User: The target is a tyrosine-type recombinase/integrase: MTPFTPEQAQVIRSLLTTEKKIRDLALFNVGIDTMLRASDLLTLTMTDVTDHNGDVVNEINIRQKKTNKGHLVALSPETRDSLANWILHSGKNSDDYLWTSIGNRKTRPHLTREQYANLVKQWAYLARLDPKRHSTHSMRRTKSAVIYDKTQNLAACQQLLGHKSIGSTALYLGVDQRKALDLAKRIKI
The starting nanobody, numbered sequentially like the target, is: QVQLVESGGGLVQPGGSLRLSCAASGFTINTKVMGWFRQDPGKEREFVAALAKGSDDAAYADSVKGRFTISRDNAKNTLYLQMNNPKPEDTAVYYCARADSYLGAKEAEEYDYWGQGTQVTVSS

Backbone model:
């Protein structure tokens, strides 16, 4: 599945803003910034994203569903603003799931993986991309691929993605022996 | 000392307009969640609108959406409620309120400071 480019992500944000899709904009921004797996993203609660003063946090400390490992992820100021707007608009309380269906039920289950995947396809379609080439995997890869491309720091990407093994991160980002050899050829002593 | 002082209430005709003001002192209005609530005698305070910290993001009760607008002027440290096309059911005492938290921003119990209120009467 193809990640979004930074330009494509900004187009999606602009379209979601224009259409007043408050929940979707916040979900998109948090998904991009945190690079969380769908299982961890969709089960976030209000207590995960707010501090003792009720402010939106700049870092989320979660326990990953797949690995049962503590994991710290960051939120940009723009993501925090969109999240605050969603919290305000939705009227959610501390015990609520963050991502629920748009509606008037007081307590609702969180969005399913399928609902989230369908949203990603809708966002791709809205931005005039091929929906079939994009999935929830595209959301995780968008920021991590750019961080790797700019820094070449596989260990940092491992931490941000919450991988137990550096080999898993290498596969995820498409790092292979050929790329390593190409780099060695370019670097002269 | 935190203070909130509402003004601008009064009599208005249906379909007209009225602008409520809430002068804040003892804190910077832009740093808090600010809200408007209203109350009929013998009833609980009802959520009208809330305004985010540091932005123009706002939430409205369904009954006032599209008719009322919450805003602030940071230079005057003042919160506003623009009431367009008021209806007789909008008749109430209107209260300005402050909260620290976005959580439960539609619930009166989450607001820690309140003004004295200003009466709005929409004639029939």
């Amino acid at each position: 599945m193809t990640p979004f480019t930074p330009e494509q992500a900004q187009v999606i944000r602009s379209l979601l803003t224009t259409e007043k899709k408050i929940r979707d904009l916040a979900l998109f921004n948090v998904g991009i910034d945190t690079m969380l797996r769908a299982s961890d993203l969709l089960t976030l609660t209000m207590t995960d994203v707010t501090d003792h003063n009720g402010d939106v946090v700049n870092e989320i400390n979660i326990r990953q569903k797949k690995t049962n490992k503590g994991h710290l992820v960051a939120l940009s100021p723009e993501t925090r603003d969109s999240l605050a707007n969603w919290i305000l608009h939705s009227g959610k309380n501390s015990d609520d799931y963050l991502w629920t269906s748009i509606g008037n039920r007081k307590t609702r289950p969180h969005l399913t993986r399928e609902q989230y995947a369908n949203l990603v396809k809708q966002w791709a379609y809205l931005a005039r991309l091929d929906p079939k080439r994009h999935s929830t995997h595209s959301m995780r890869r968008t920021k991590s691929a750019v961080i790797y491309d700019k820094t070449q720091n596989l260990a940092a990407c491992q931490q941000l993605l919450g991988h137990k093994s550096i080999g898993s991160t290498a596969l995820y980002l498409g790092v292979d022996q050929r790329k390593a050899l190409d780099l060695a050829k370019r670097i002269k002593i | 000392q935190v203070q909130l002082v509402e003004s601008g209430g009064g009599l208005v005709q249906p379909g007209g307009s009225l602008r409520l003001s809430c002068a804040a002192s003892g804190f910077t209005i832009n740093t808090k969640v600010m809200g408007w609530f209203r109350q009929d005698p013998g009833k609980e305070r009802e959520f009208v609108a809330a305004l985010a910290k540091g932005s123009d993001d706002a939430a409205y009760a369904d009954s006032v959406k599209g008719r009322f607008t919450i805003s602030r002027d940071n230079a005057k440290n003042t919160l506003y409620l623009q009431m367009n096309n008021p209806k007789p059911e909008d008749t109430a005492v209107y209260y300005c309120a402050r909260a620290d938290s976005y959580l439960g921003a539609k619930e009166a119990e989450e607001y820690d400071y309140w003004g004295q209120g200003t009466q709005v009467t929409v004639s029939s």
All structures and binding outcomes discussed here are computed rather than measured.

What does A50K do in the binder's CDR2, where alanine grazes the target's L88?

Model: It is predicted to diminish binding, and the model cannot place the binder reliably. A long, charged lysine probably fits poorly beside this hydrophobic helix residue. The starting design remains the current lead.

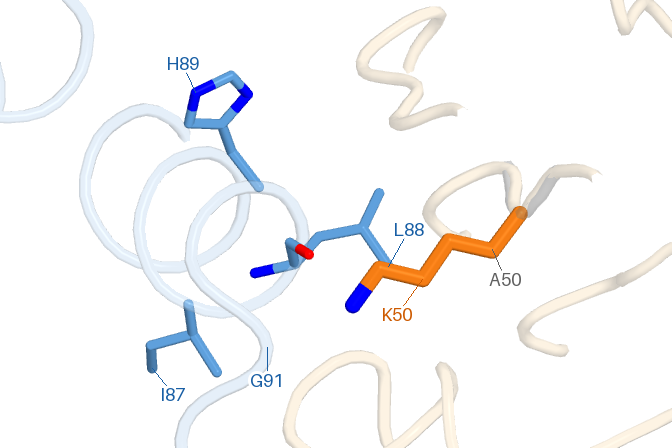
A50K overlaid on the earlier pose near target I87, L88 and H89, with the old side chain gray, the new one orange and the target blue. Each close-up shows one of several predicted models, with close polar atoms joined by dashes; a bond that most other predictions lack is treated as absent in the text.

User: In CDR3, D100 lightly touches the target's N53 and D55. What about D100Y?

Model: This mutation is also predicted to diminish binding, leaving no dependable pose. A rigid aromatic ring may be awkward beside that polar target loop.

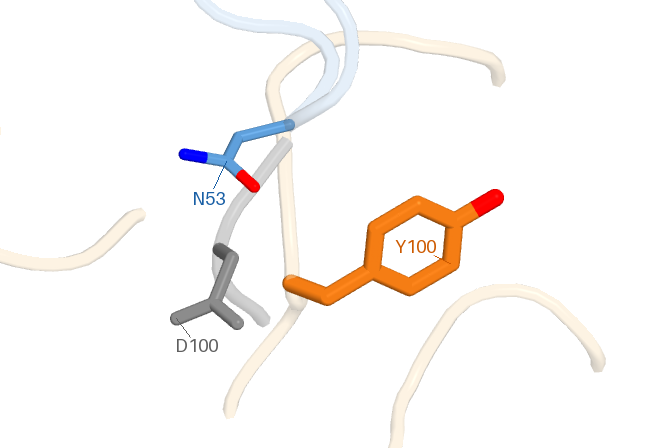
D100Y beside target N53.

User: Binder A59 rests on target L88, and Y102 on target A84, I87 and L88. How do A59Y and Y102W fare together?

Model: The pair is predicted to diminish binding, and the pose becomes uncertain. Both enlarge side chains already against the helix, so crowding is plausible, though either could be responsible.

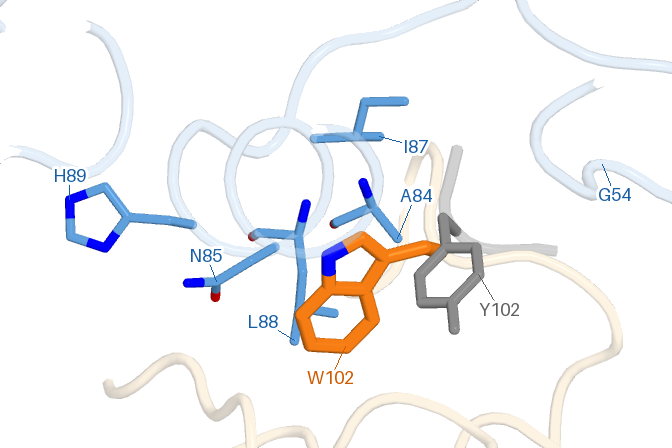
Y102W overlaid on the earlier pose near target A84, I87 and L88.

User: And D57Y in CDR2, where aspartate lies against the target's N85?

Model: Predicted binding is essentially unchanged, so the current lead stays. Tyrosine keeps the contact with N85 and reaches target D81. There seems to be room for a ring here, but no clear reward.

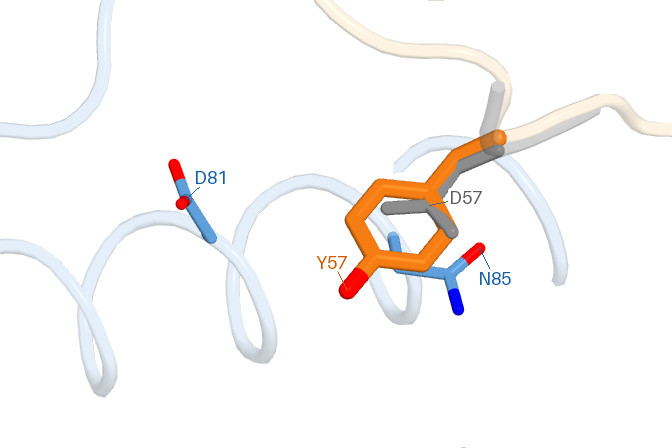
D57Y with target D81 and N85.

User: CDR3's L103 nestles against target M46, T50 and S94. What happens with L103T?

Model: Threonine is predicted to diminish binding, with no reliable placement of the binder. Being shorter and more polar, it probably covers the patch around M46 less well.

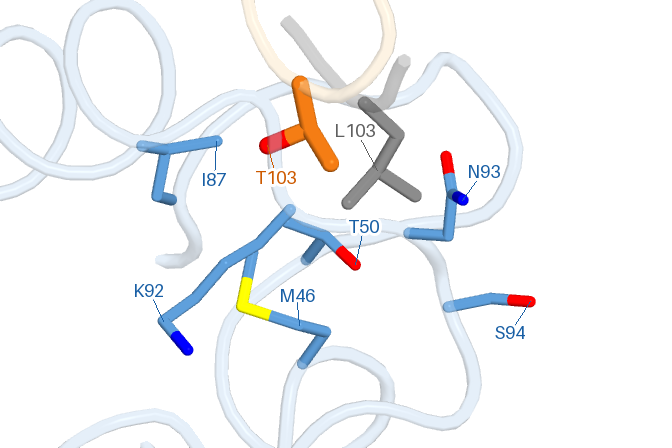
L103T overlaid on the earlier pose near target M46, T50 and S94.

User: S55 in the binder's CDR2 has no stable contact with the target. What does S55T do?

Model: It is predicted to boost binding, and this design becomes the current lead. Threonine brushes target D81, while binder A50 settles against target L88. The added methyl may help seat CDR2 along the helix.

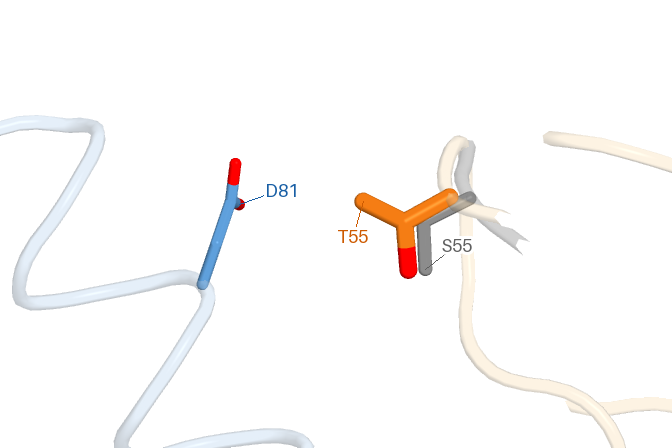
S55T beside target D81.

User: Binder G104 makes a backbone-to-backbone hydrogen bond with target K92, and its backbone also bonds to target N93. What about G104T?

Model: The change is predicted to diminish binding. The binder adopts a different pose, in which threonine has no lasting target contact. Glycine probably permits the close approach or backbone shape those bonds require.

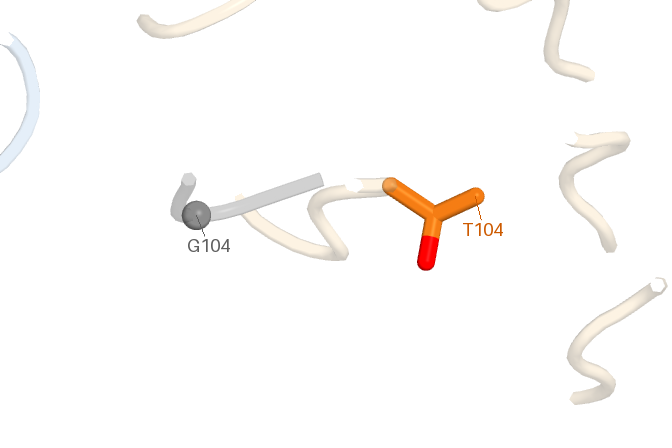
G104T, with the old binder overlaid on the new pose and no target residue close enough to draw.

User: Back at binder D100, with its light contacts to target N53 and D55, how does D100R fare?

Model: Arginine is predicted to boost binding greatly and joins S55T in the current lead. It only grazes N53, so direct contacts explain little. Removing an acid near target D55 may relieve repulsion, but tyrosine removes it too, so the replacement's shape or flexibility presumably matters.

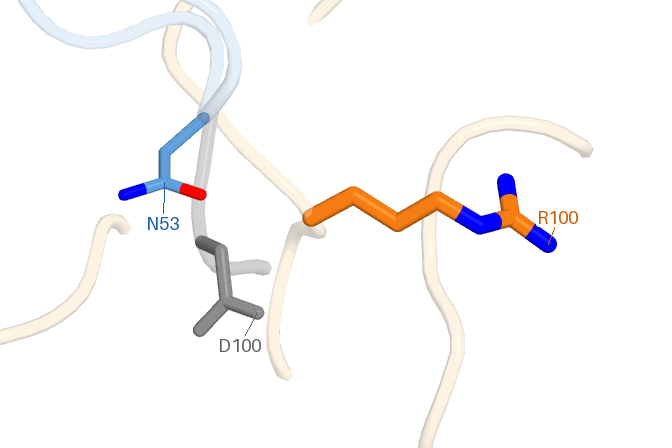
D100R beside target N53.

User: Binder S101 sits against target G54, and Y102 against target A84 and L88. What if S101F and Y102R come together?

Model: They are predicted to diminish binding sharply, and no trustworthy pose emerges. Phenylalanine could crowd the target loop, or arginine could put charge on a hydrophobic patch. This design cannot separate the two.

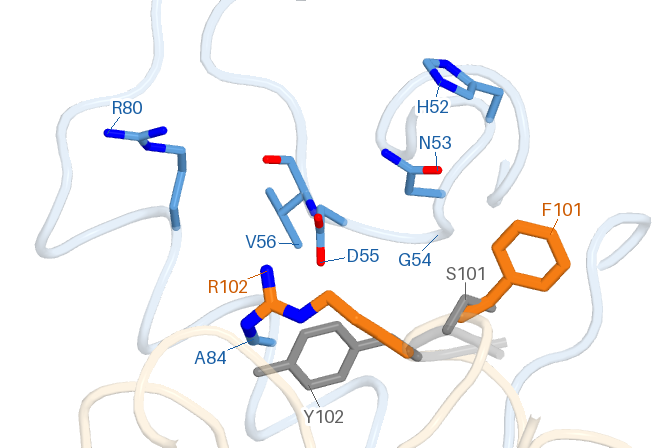
S101F and Y102R near target N53, G54, D55 and A84.

User: CDR2's A58 just reaches target N85 and L88. What comes of A58G?

Model: Losing that methyl is predicted to diminish binding substantially. Glycine makes no consistent contact, and binder K106 loses its packing against target G91. A more flexible backbone may unsettle the wider interface.

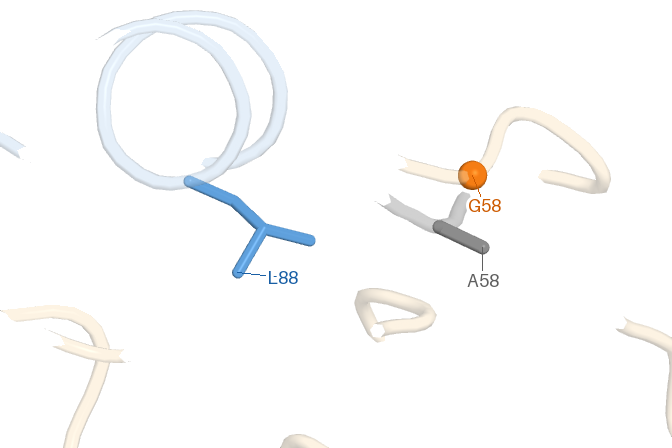
A58G near target L88.

User: How about A50L with S101F, where the binder's alanine packs against target L88 and its serine against target G54?

Model: This combination is predicted to diminish binding markedly, without a convincing pose. Both add bulk at existing contacts. S101F appears in two unfavorable pairs, but neither isolates its effect.

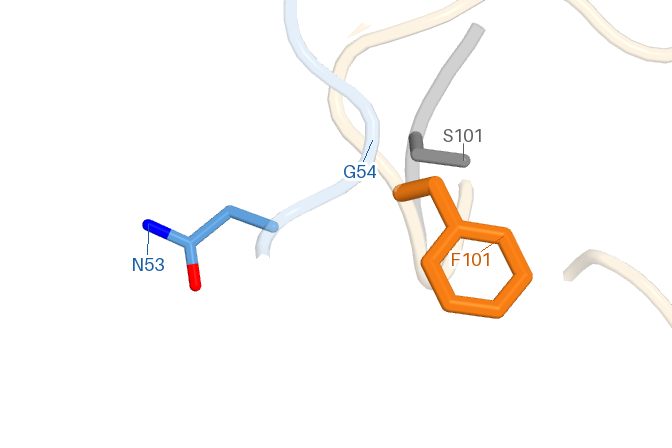
S101F overlaid on the earlier pose near target N53 and G54.

User: E110 in CDR3 has no persistent target contact. What does E110K do?

Model: The charge reversal is predicted to boost binding, and it is carried into the current lead. Lysine hydrogen-bonds to target N93, and binder E107 now does too. Replacing a nearby acid with a base may help position E107.

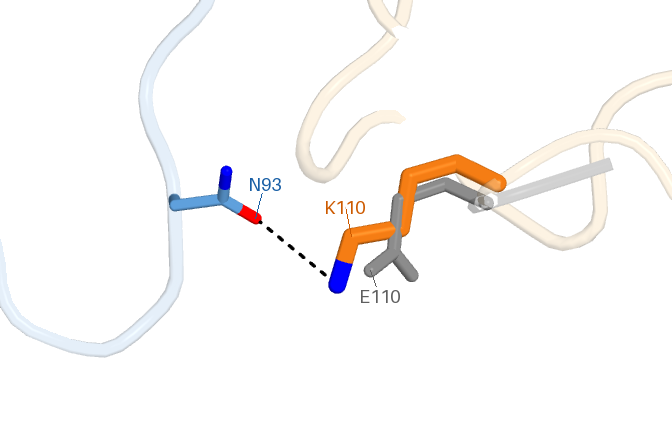
E110K with target N93.

User: Binder R100 only skims target N53. What about R100L?

Model: Binding is predicted to stay about the same, and the current lead keeps arginine. Leucine also skims N53, so positive charge seems unnecessary. The earlier gain may come from exchanging the acid for a flexible, nonaromatic side chain.

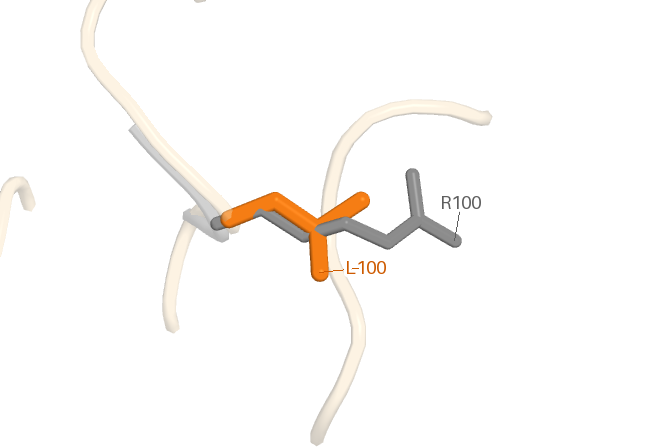
R100L, with no target residue close enough to draw.

User: What happens with A59F alone, given the binder alanine's packing against target L88?

Model: It is predicted to diminish binding severely, leaving the pose unresolved. The space beside L88 probably cannot hold a ring, which also fits the design containing A59Y.

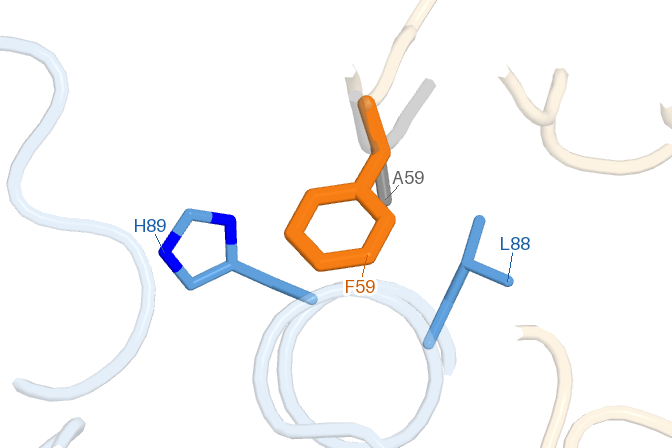
A59F near target L88 and H89.

User: And Y102M, replacing the binder tyrosine that lies on target A84 and L88?

Model: Little change in binding is predicted, so tyrosine stays. Methionine contacts target D55, V56, A84 and I87, while binder S101 loses target G54 and binder L103 loses target N93. Gains and losses may cancel, and a ring appears optional here.

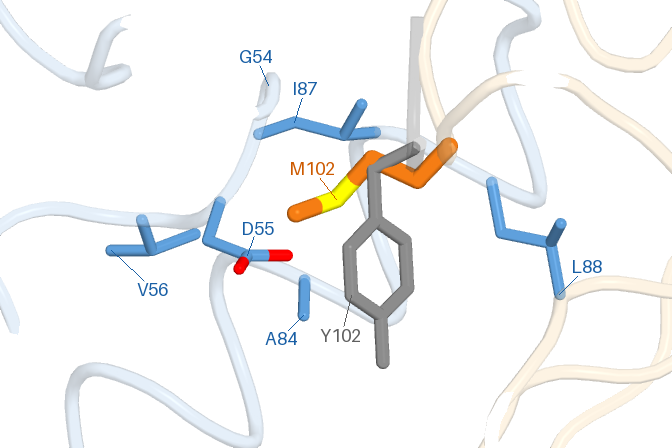
Y102M among target D55, V56, A84, I87 and L88.

User: CDR3's K106 hydrogen-bonds to the backbone of target H89 and packs against target G91. How does K106D fare?

Model: Aspartate is predicted to diminish binding heavily, and the binder has no well-defined placement. Lysine probably donates its bond to a carbonyl near the helix end, where a short, negative side chain could not substitute and might be repelled.

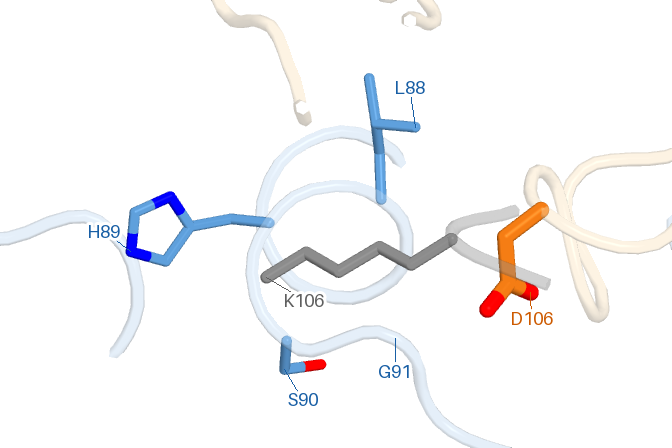
K106D near target H89, S90 and G91.

User: Binder S101 contacts target G54, and L103 contacts target G54 and N93. What do S101G and L103P do together?

Model: Together they are predicted to boost binding, and both enter the current lead. Glycine lightly touches target N53 and G54, and proline packs against target M46, T50 and G54. Between them, binder Y102 gains a backbone-to-backbone hydrogen bond with G54. Glycine's freedom and proline's rigidity may reshape CDR3 favorably, though neither can be credited alone.

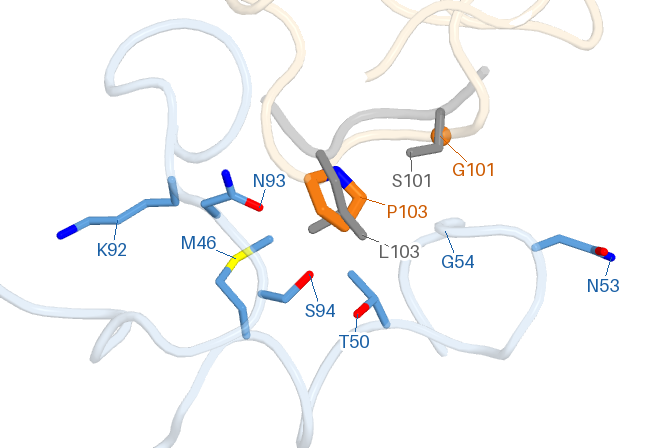
S101G and L103P near target M46, T50, N53 and G54.

User: L51 in CDR2 makes only glancing contact with target L88. What about L51D?

Model: The mutation is predicted to diminish binding considerably. Aspartate still grazes L88, and binder D57 gains contact with target I22. However, binder A50 loses L88, T55 loses target D81, and K53 loses its salt bridge to target D55. Leucine may support CDR2's shape in a way a charged residue cannot.

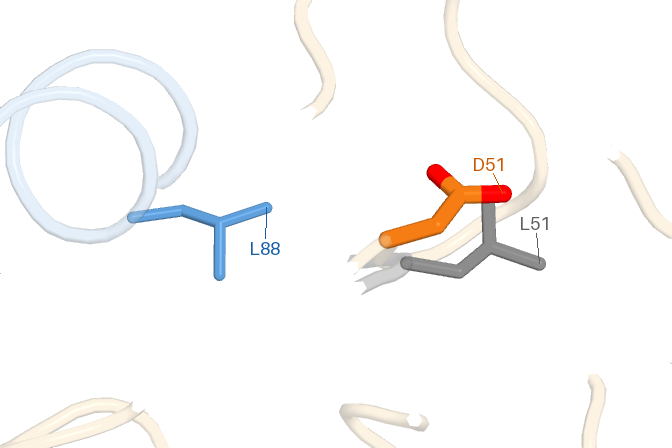
L51D near target L88.

User: Which design is best overall?

Model: The one carrying S55T, D100R, S101G, L103P and E110K. It is predicted to bind far better than the starting nanobody, with a confidently modelled interface.

Its sequence is: QVQLVESGGGLVQPGGSLRLSCAASGFTINTKVMGWFRQDPGKEREFVAALAKGTDDAAYADSVKGRFTISRDNAKNTLYLQMNNPKPEDTAVYYCARARGYPGAKEAEKYDYWGQGTQVTVSS

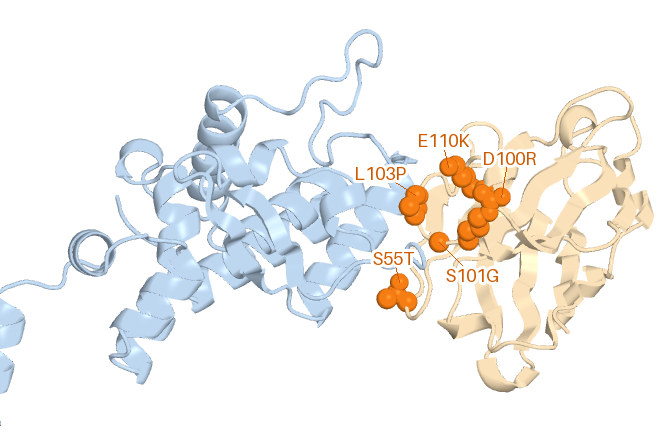
The final complex, with the target pale blue, the binder pale orange and side chains that differ from the start as orange spheres.

User: What does this target want from a binder?

Model: The predictions favor a close fit to the target helix bearing A84, I87 and L88. That means small alanines at binder positions 50 and 59, and a sizeable, largely hydrophobic residue at 102, either tyrosine or methionine. Binder A58 and L51 appear to support this arrangement, while T55 and D57 meet target D81 and N85.

Along the target loops, the favored design pairs G101 with P103, whose ring covers target M46, T50 and G54. Binder Y102 and G104 make backbone bonds to target G54 and K92. Binder K53 forms a salt bridge with target D55, K106 bonds to the backbone of target H89, and E107 and K110 bond to target N93. At binder position 100, arginine or leucine is preferred to aspartate or tyrosine.

The predictions argue against bulk beside target L88 at binder positions 50 and 59, acids at 51, 100, 106 and 110, glycine at 58, and threonine at 103 or 104.